Mutational analysis of a nanobody against a Nif11 domain-containing protein

A largely helical surface that mixes aliphatic side chains with charged and polar ones poses a chemical problem: a binder must cover the nonpolar groups without stranding their neighbors away from water and without partners. The target here, a Nif11 domain-containing protein from Methylococcaceae (possibly one domain of it), presents such a surface to a 125-residue nanobody. All structures are computed, and so is every verdict on whether a mutation helps, harms or preserves binding; nothing is measured.

Target sequence: MISSFREALEQARAALPDSSFAKQEGIDPELIHRINAALGSTDTNDAQLKQLLIESRIALPTAWQNHGGCSEELLDTIDRAILK

Starting nanobody: QVQLQESGGGLVQAGGSLRLSCTTSGFTFSKTIISWFRQAPGEEREFVGEILVNTGYRRYADSVKGRFTISRDNAKNTFYLQMNSLKTEDTAVYYCARLAVDYSGGYFYLGFDPWGQGTQVTVSS

Predicted starting complex, target first:
Amino acid sequence: MISSFREALEQARAALPDSSFAKQEGIDPELIHRINAALGSTDTNDAQLKQLLIESRIALPTAWQNHGGCSEELLDTIDRAILK
Amino acid sequence: QVQLQESGGGLVQAGGSLRLSCTTSGFTFSKTIISWFRQAPGEEREFVGEILVNTGYRRYADSVKGRFTISRDNAKNTFYLQMNSLKTEDTAVYYCARLAVDYSGGYFYLGFDPWGQGTQVTVSS
């Protein structure tokens, strides 16, 4: 079965800024690089994906405050995945 | 281990106000969200609102926007939920929760933990 953490992290990544704009949005560019690397690798395990998903969940409201692509449905989706 | 304690619940008439408190064990990370949830009998736990500790950013469920406000006492490790214009549908047990990424022993601790024991709010008509 495809990991629910990977699916949620892909959605979170789509709502976060690219690394070149991340600092302007109050987001650590290194988080963006780590997410991209994790999603681009088949070797990333569920613990690593969950960690990045939680970091993304914390970062997304900041991006929303500064006109990021965050939705409340996305936050609920992420929360349901983290709580498993 | 961080503990969260809710207090301030009680019985209030519709249209009234209450302020709930969420007290931490004195340890709050900068990368922390403090969230309020509520649960009525026979229903799933429902998001009420949250505050991102490092920026003060707040968001609320549509059902409580304009009536509820989250704040923090900078001199204390206490977060407040001010509930105004209360309605009977606000009757529930209210919980506060923490989402954080901690570093301990070379690993991050993850998740919405720990849940508080909750405080009962009952709004009578």

Numbering is sequential along each chain and follows no antibody scheme. Target residues are labeled as such, and all others belong to the binder. Each round mutates the best design so far, called the parent.

Round 1 introduces V101->T/L110->G/F112->Y in CDR3. The starting design cannot be placed reliably on the target, so the old residues have no assignable contacts. Relative to the parent, the mutations greatly strengthen the predicted association and are carried forward. T101 rests against target E55, and G110 grazes target I54. Y112 hydrogen-bonds to target D79 and lies against target D79, I82 and L83. Tyrosine plausibly suits a carboxylate bordered by aliphatic groups, and glycine may relieve crowding, but the three contributions cannot be separated here.

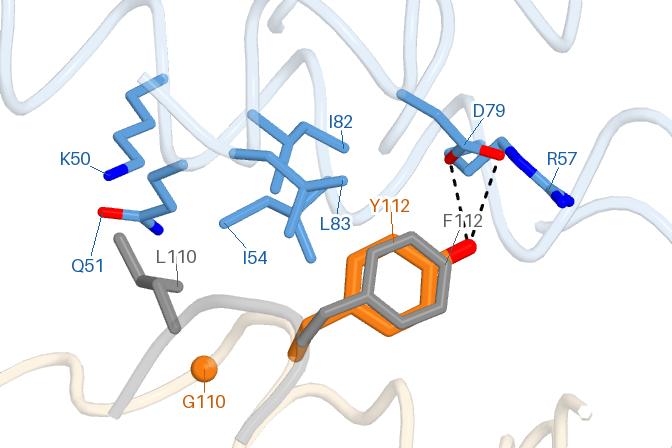
F112->Y and L110->G near target I54, D79, I82 and L83, with old side chains gray, new ones orange and target residues blue. Throughout, dashed lines are the polar contacts of just the one model drawn; the text counts only contacts that most of the models share.

Round 2 tests K31->R/Y103->R/F108->I. K31 in CDR1 brushes target I58, while in CDR3 Y103 hydrogen-bonds to target Q51 and E55, and F108 covers target Q51 and I54. Benchmarked against the parent, the variant ranks lower for predicted binding and is dropped. R31 remains peripheral, R103 finds no lasting partner, and I108 keeps only target Q51. T55 in CDR2 also loses a hydrogen bond to target Q65. Removing the two aromatic side chains probably costs more than L99 and T101 recover by meeting target I54.

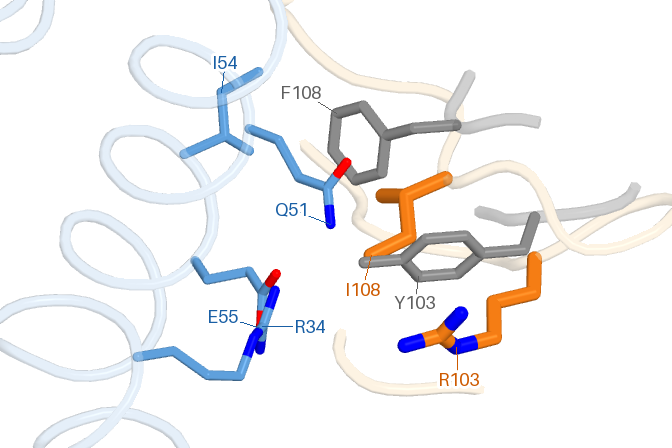
F108->I and Y103->R near target Q51, I54 and E55.

Round 3 makes Y112->L alone, replacing the ring that meets target D79, I82 and L83. Predicted affinity goes down, and the parent stays. Leucine reaches only target L83, the F108 contacts and the T55 hydrogen bond disappear, and T101 gains target I58. A shorter, purely aliphatic side chain seems unable to serve both the polar and nonpolar parts of this patch.

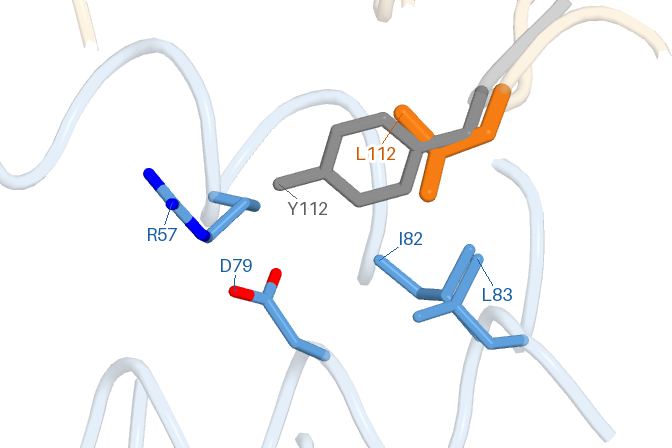
Y112->L near target R57, D79, I82 and L83.

Round 4 makes Y112->F, deleting just the hydroxyl that bonds to target D79. Modelled binding is down against the parent, so tyrosine is retained. The ring still lies against target D79 and L83, but the hydrogen bond and the contact with target I82 are gone. T55 again loses its bond, while L99 and T101 gain target I54. The comparison suggests that the hydroxyl contributes something beyond aromatic packing.

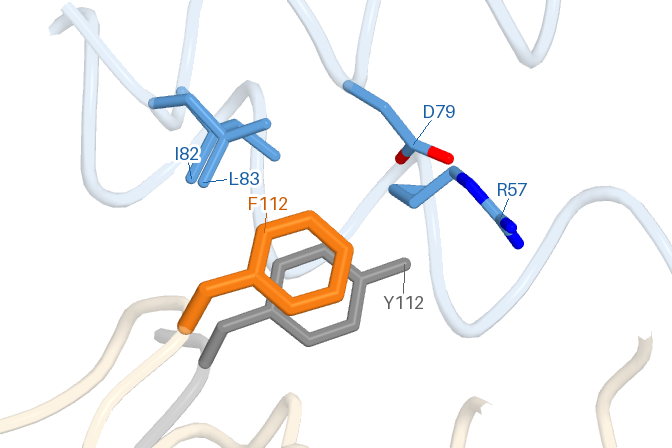
Y112->F near target R57, D79, I82 and L83.

Round 5 introduces K31->N/A100->G/D113->N. K31 skims target I58, and in CDR3 A100 skims target I54 and I58 while D113 has no persistent contact. Relative to the parent, the mutations strengthen the computed association, and all three are kept. The new residues are just as peripheral, T55 loses its bond to target Q65, and T101 draws back from target E55. The contacts at the mutated positions do not explain the gain.

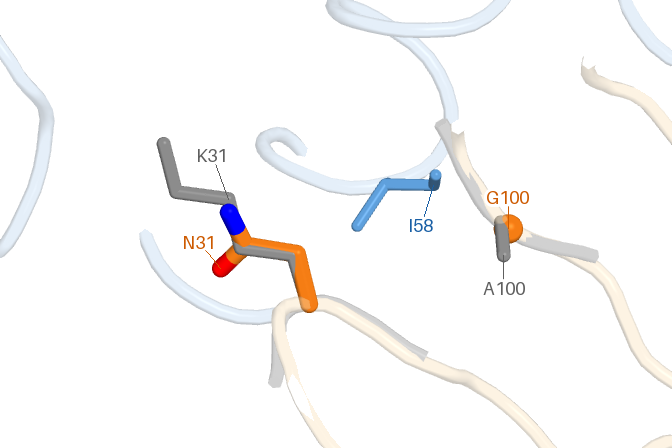
A100->G and K31->N near target I58.

Round 6 tests Y112->M. In the current parent, the tyrosine hydrogen-bonds to both target R57 and D79 and still covers target I82 and L83. The variant ranks far below the parent for predicted binding and is discarded. Methionine holds no stable contact, F108 leaves target Q51 and I54, and W115 leaves target L83, although L99 gains target I54 and I82. A flexible thioether apparently cannot anchor the loop as the rigid phenol does.

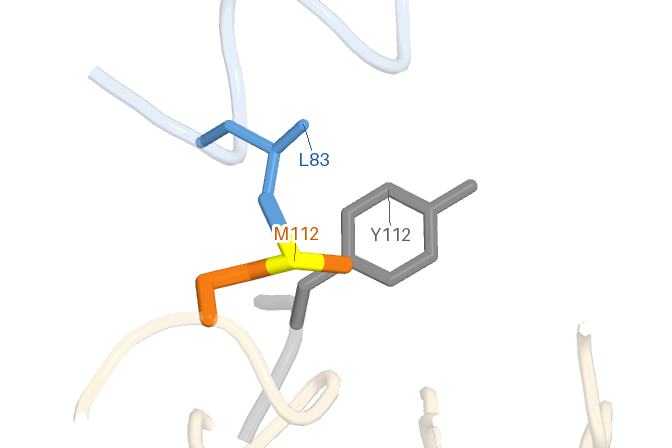
Y112->M near target L83, with the old binder superposed on the new pose.

Round 7 combines E50->Q/R59->M/G100->F. In CDR2, E50 forms a salt bridge with target R57, and R59 lies near that same positive charge while resting on target L75. G100 grazes target I54 and I58. Predicted affinity falls, and the parent stands. Q50 retains a hydrogen bond to target R57, M59 meets target P61, W64 and C70, and F100 adds no substantial contact. Y103 loses its bond to target Q51. Trading an ion pair for a neutral hydrogen bond is one likely cost, though it is not isolated.

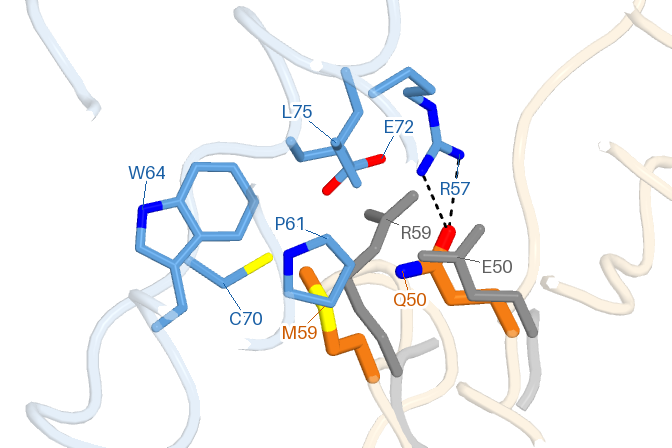
R59->M and E50->Q near target R57, P61, W64, C70 and L75.

Round 8 tests N31->K/F108->G/G110->K. N31 and G110 lightly touch target I58 and I54, respectively, and F108 covers target Q51 and I54. Computed binding is down against the parent, which is kept. K31 stays marginal, G108 loses contact, and K110 takes over target Q51 and I54. Despite added contacts from R59 and L99, Y103 loses its hydrogen bonds to target Q51 and E55. Covering the same surface with lysine may leave the loop less well arranged.

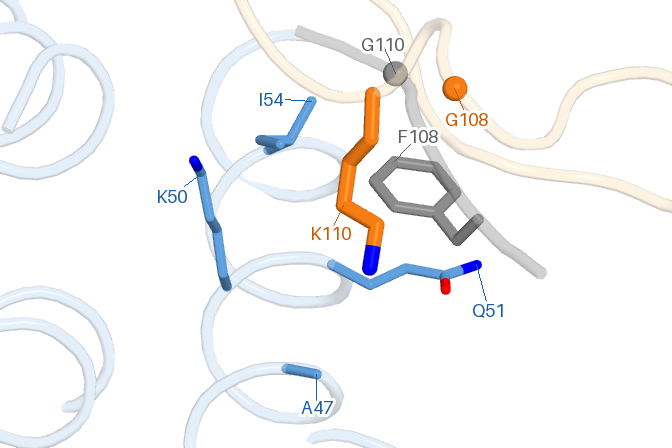
G110->K and F108->G near target A47, K50, Q51 and I54.

Round 9 introduces Y57->S/T101->L/Y112->M. Binder Y57 in CDR2 lies on target P61 and Q65, T101 skims target E55 and I58, and Y112 bonds to target R57 and D79. Relative to the parent, the mutations greatly weaken the predicted association and are dropped. S57 hydrogen-bonds to target Q65 and L101 meets target E55, but M112 again has no firm partner and Y103 loses its hydrogen bonds. Given round 6, the methionine could account for much of the decline.

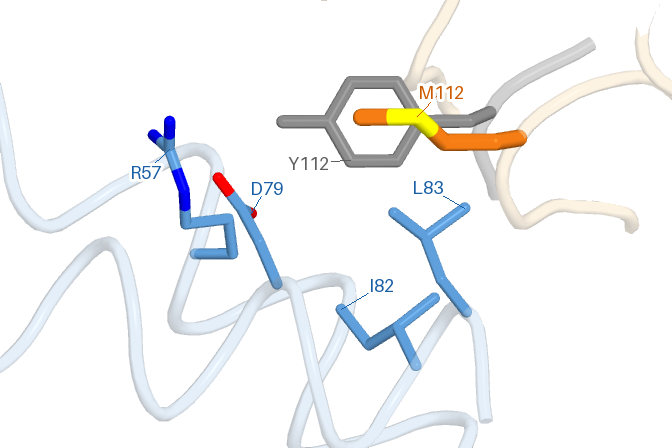
Y112->M near target R57, D79, I82 and L83.

Round 10 makes G100->A/Y109->G/Y112->F in CDR3. G100 sits at the fringe of target I54 and I58, Y109 has no sustained contact, and the Y112 hydroxyl engages target R57 and D79. Benchmarked against the parent, the variant ranks lower for modelled binding and is set aside. Positions 100 and 109 stay peripheral. F112 preserves the packing against target D79, I82 and L83 without the hydrogen bonds, and E50 now lies near the like-charged target D79. Y103 loses its bond to target E55 and F108 leaves target I54. The missing hydroxyl probably contributes, as in round 4.

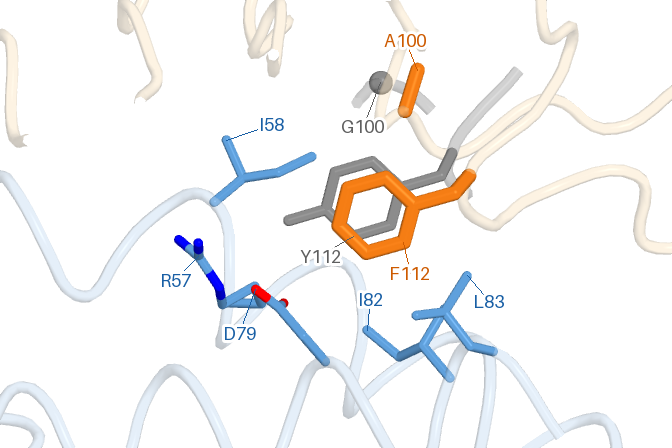
Y112->F and G100->A near target R57, I58, D79, I82 and L83.

Round 11 reverses a charge with R59->E, where arginine rests on target L75 close to the positive target R57. Predicted affinity drops steeply, and arginine is retained. The variant has no dependable placement, so its contacts cannot be read. Although glutamate might seem a natural partner for target R57, the acidic target E72 is also nearby, as is the binder's own E50, and another carboxylate may be repelled.

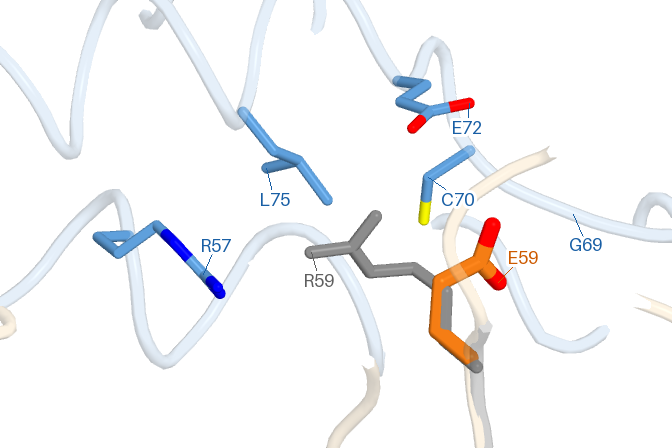
R59->E near target R57, E72 and L75, with the variant superposed on the parent's pose.

Round 12 makes L52->N in CDR2, where leucine lies against target P61 and T62. Modelled binding is up against the parent, and the mutation is carried forward. N52 only brushes target I58 and T62, while N31 now settles onto target I58. A smaller polar residue may let CDR1 seat more closely, which would make the lost leucine contacts dispensable.

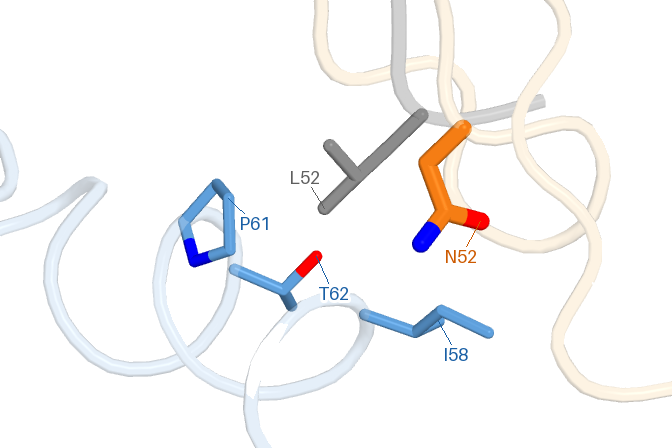
L52->N near target I58, P61 and T62.

Round 13 tests L99->G/G100->A/Y112->I. L99 lies on target R57 and I58, G100 skims target I54 and I58, and Y112 bridges target R57 and D79. Relative to the parent, the mutations sharply weaken the computed association and are not kept. No reliable complex emerges. Removing the leucine side chain together with the phenol plausibly strips CDR3 of its central support, but the individual costs are unknown.

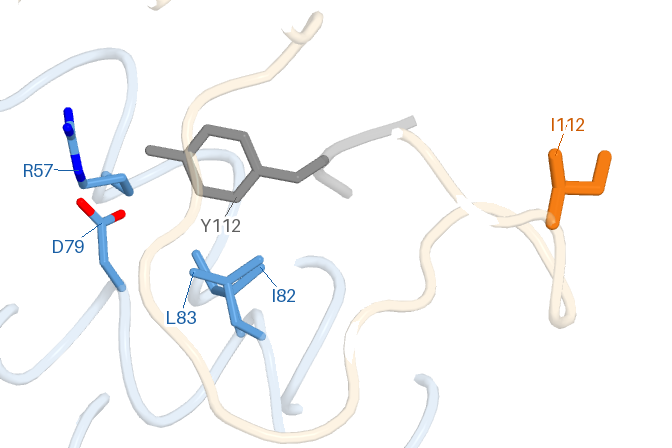
Y112->I near target R57, D79, I82 and L83, with the variant superposed on the parent's pose.

Round 14 combines N31->F/G110->L/Y112->N. N31 rests on target I58, G110 grazes target K50 and I54, and Y112 holds the patch around target D79. The variant ranks far below the parent for predicted binding and is discarded. Its position on the target is uncertain. Asparagine can hydrogen-bond but probably lacks the reach and surface of tyrosine, and the two bulkier residues may add crowding.

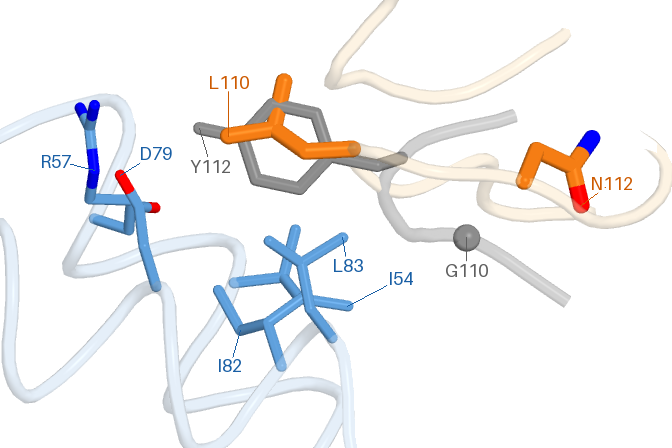
Y112->N and G110->L near target I54, R57, D79 and L83, with the variant superposed on the parent's pose.

Round 15 introduces E50->T/Y57->P/F108->V. E50 pairs with target R57, binder Y57 covers target P61 and Q65, and F108 covers target Q51 and I54. Predicted affinity goes far down, leaving the parent in place. No trustworthy binding geometry is found. The salt bridge and two rings are removed at once, and proline may distort CDR2, so no single cause can be assigned.

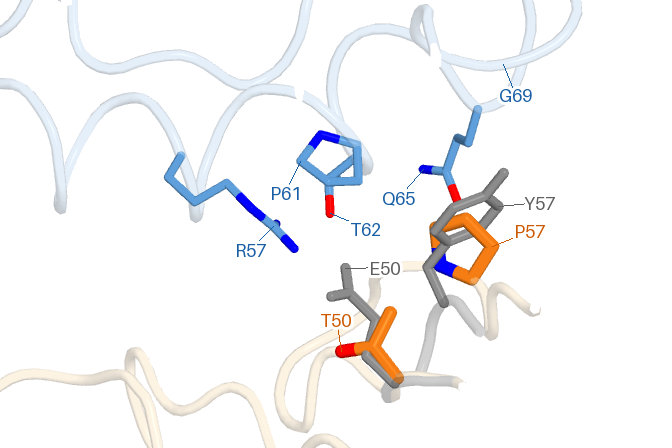
Y57->P and E50->T near target R57, P61 and Q65, with the variant superposed on the parent's pose.

Round 16 tests N31->Y/Y103->I/G110->R. N31 meets target I58, Y103 hydrogen-bonds to and leans on target Q51, and G110 skims target K50 and I54. Computed binding is far down against the parent, and the variant is dropped. R110 hydrogen-bonds to target Q51 and the backbone of target A47 and lies along target I54. However, I103 and F108 are disengaged, and Y31 only grazes target D28 and I58. As with lysine in round 8, a long side chain at 110 appears to be a poor substitute for the aromatic contacts.

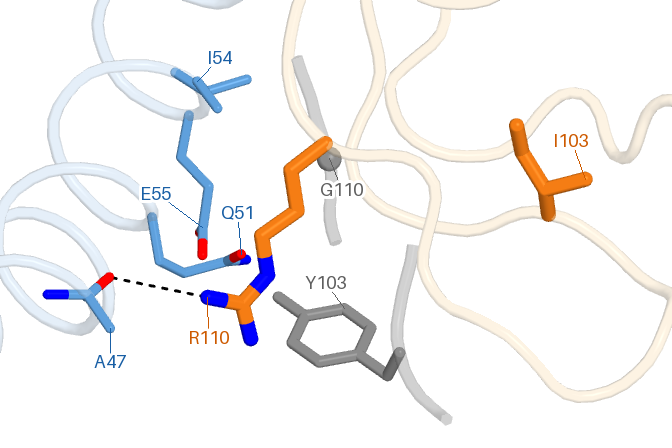
G110->R and Y103->I near target A47, Q51, I54 and E55.

Round 17 makes N31->D/E50->L/Y57->G, at residues that respectively touch target I58, pair with target R57, and cover target P61 and Q65. Relative to the parent, the mutations greatly weaken the modelled association and are set aside. The complex is too uncertain to assign contacts. Leucine cannot balance the charge of target R57 and glycine offers no ring, so both probably contribute.

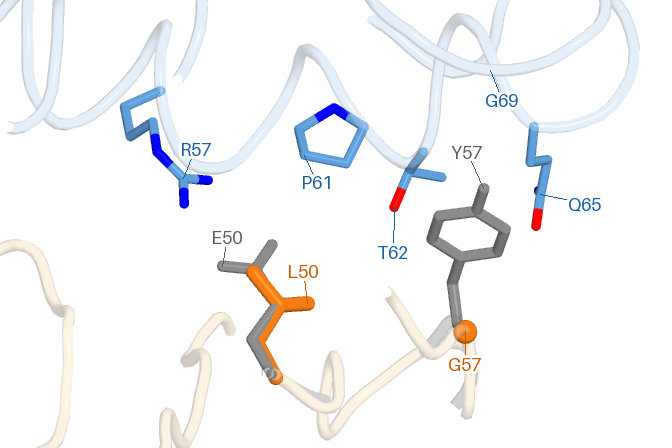
Y57->G and E50->L near target R57, P61 and Q65, with the variant superposed on the parent's pose.

Round 18 combines G100->P/Y103->M/Y112->H. G100 brushes target I54 and I58, Y103 bonds to target Q51, and Y112 bonds to target R57 and D79. Benchmarked against the parent, the variant ranks far lower for predicted binding and is not kept. It cannot be positioned with confidence. Proline may restrict the CDR3 backbone, and neither replacement for tyrosine is likely to reproduce its hydrogen-bond geometry.

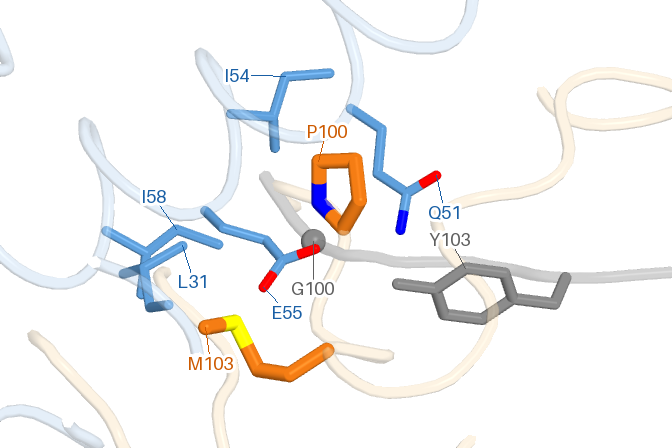
Y103->M and G100->P near target Q51, I54, E55 and I58, with the variant superposed on the parent's pose.

Round 19 makes E50->D, shortening the partner of target R57 by one methylene. Predicted affinity falls sharply, and glutamate is retained. D50 keeps the salt bridge but sits close to the like-charged target D79. L99 leaves target R57 and I58, and binder Y57 leaves target Q65. New salt bridges from R59 to target D76 and D79, and contact between F37 and target L83, do not compensate. The shorter acid seems to preserve its ion pair at the price of shifting the interface.

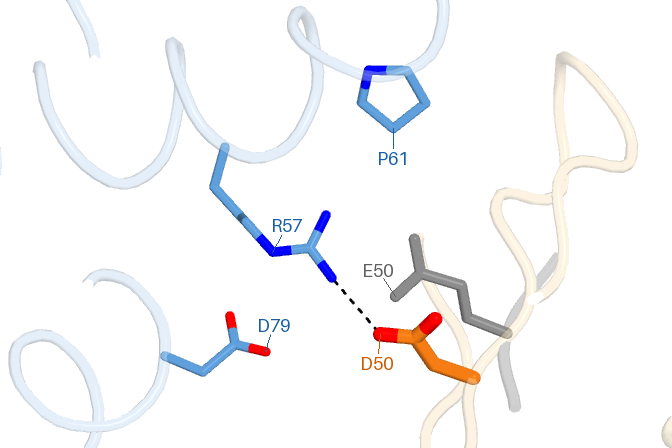
E50->D near target R57, P61 and D79.

The best design overall comes from round 12 and carries K31->N/L52->N/A100->G/V101->T/L110->G/F112->Y/D113->N. It ranks far above the starting design for predicted binding, and its interface is modelled with moderate confidence.

Final nanobody: QVQLQESGGGLVQAGGSLRLSCTTSGFTFSNTIISWFRQAPGEEREFVGEINVNTGYRRYADSVKGRFTISRDNAKNTFYLQMNSLKTEDTAVYYCARLGTDYSGGYFYGGYNPWGQGTQVTVSS

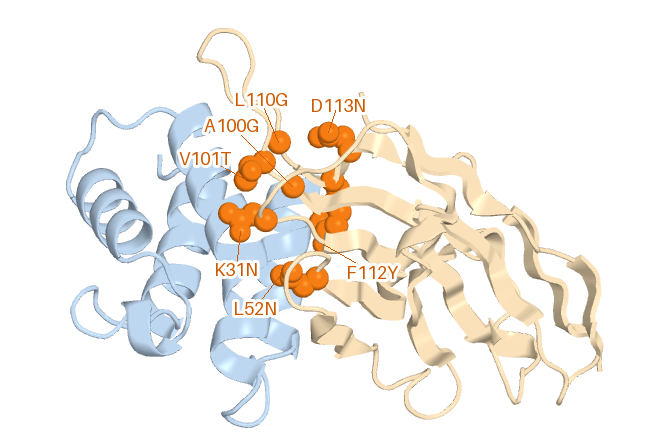
The whole final complex, with the target pale blue, the binder pale orange and side chains that differ from the start shown as orange spheres.

The predictions favor a binder that satisfies the target's charges while covering the aliphatic surface beside them. Single mutations give the clearest preferences. Position 112 favors tyrosine, whose hydroxyl engages target R57 and D79 while its ring covers target I82 and L83. Position 50 favors the full length of glutamate for pairing with target R57. Position 59 favors arginine over glutamate, and in the final model it pairs with target E72 and rests on target L75. Position 52 does better with asparagine than with leucine.

The remaining preferences rest on combined mutations and modelled contacts, and are less certain. They point to aromatic residues at 103 and 108 over target Q51 and I54, tyrosine at binder position 57 over target P61 and Q65, and leucine at 99 against target R57 and I58. N31 and I33 complete the cover of target I58, T55 meets target T62, and glycine suits 100 and 110. The predictions disfavor removing the hydroxyl or ring at 112, shortening the acid at 50, placing an acid at 59, and exchanging the aromatic contacts of CDR3 for a long, positively charged side chain at 110.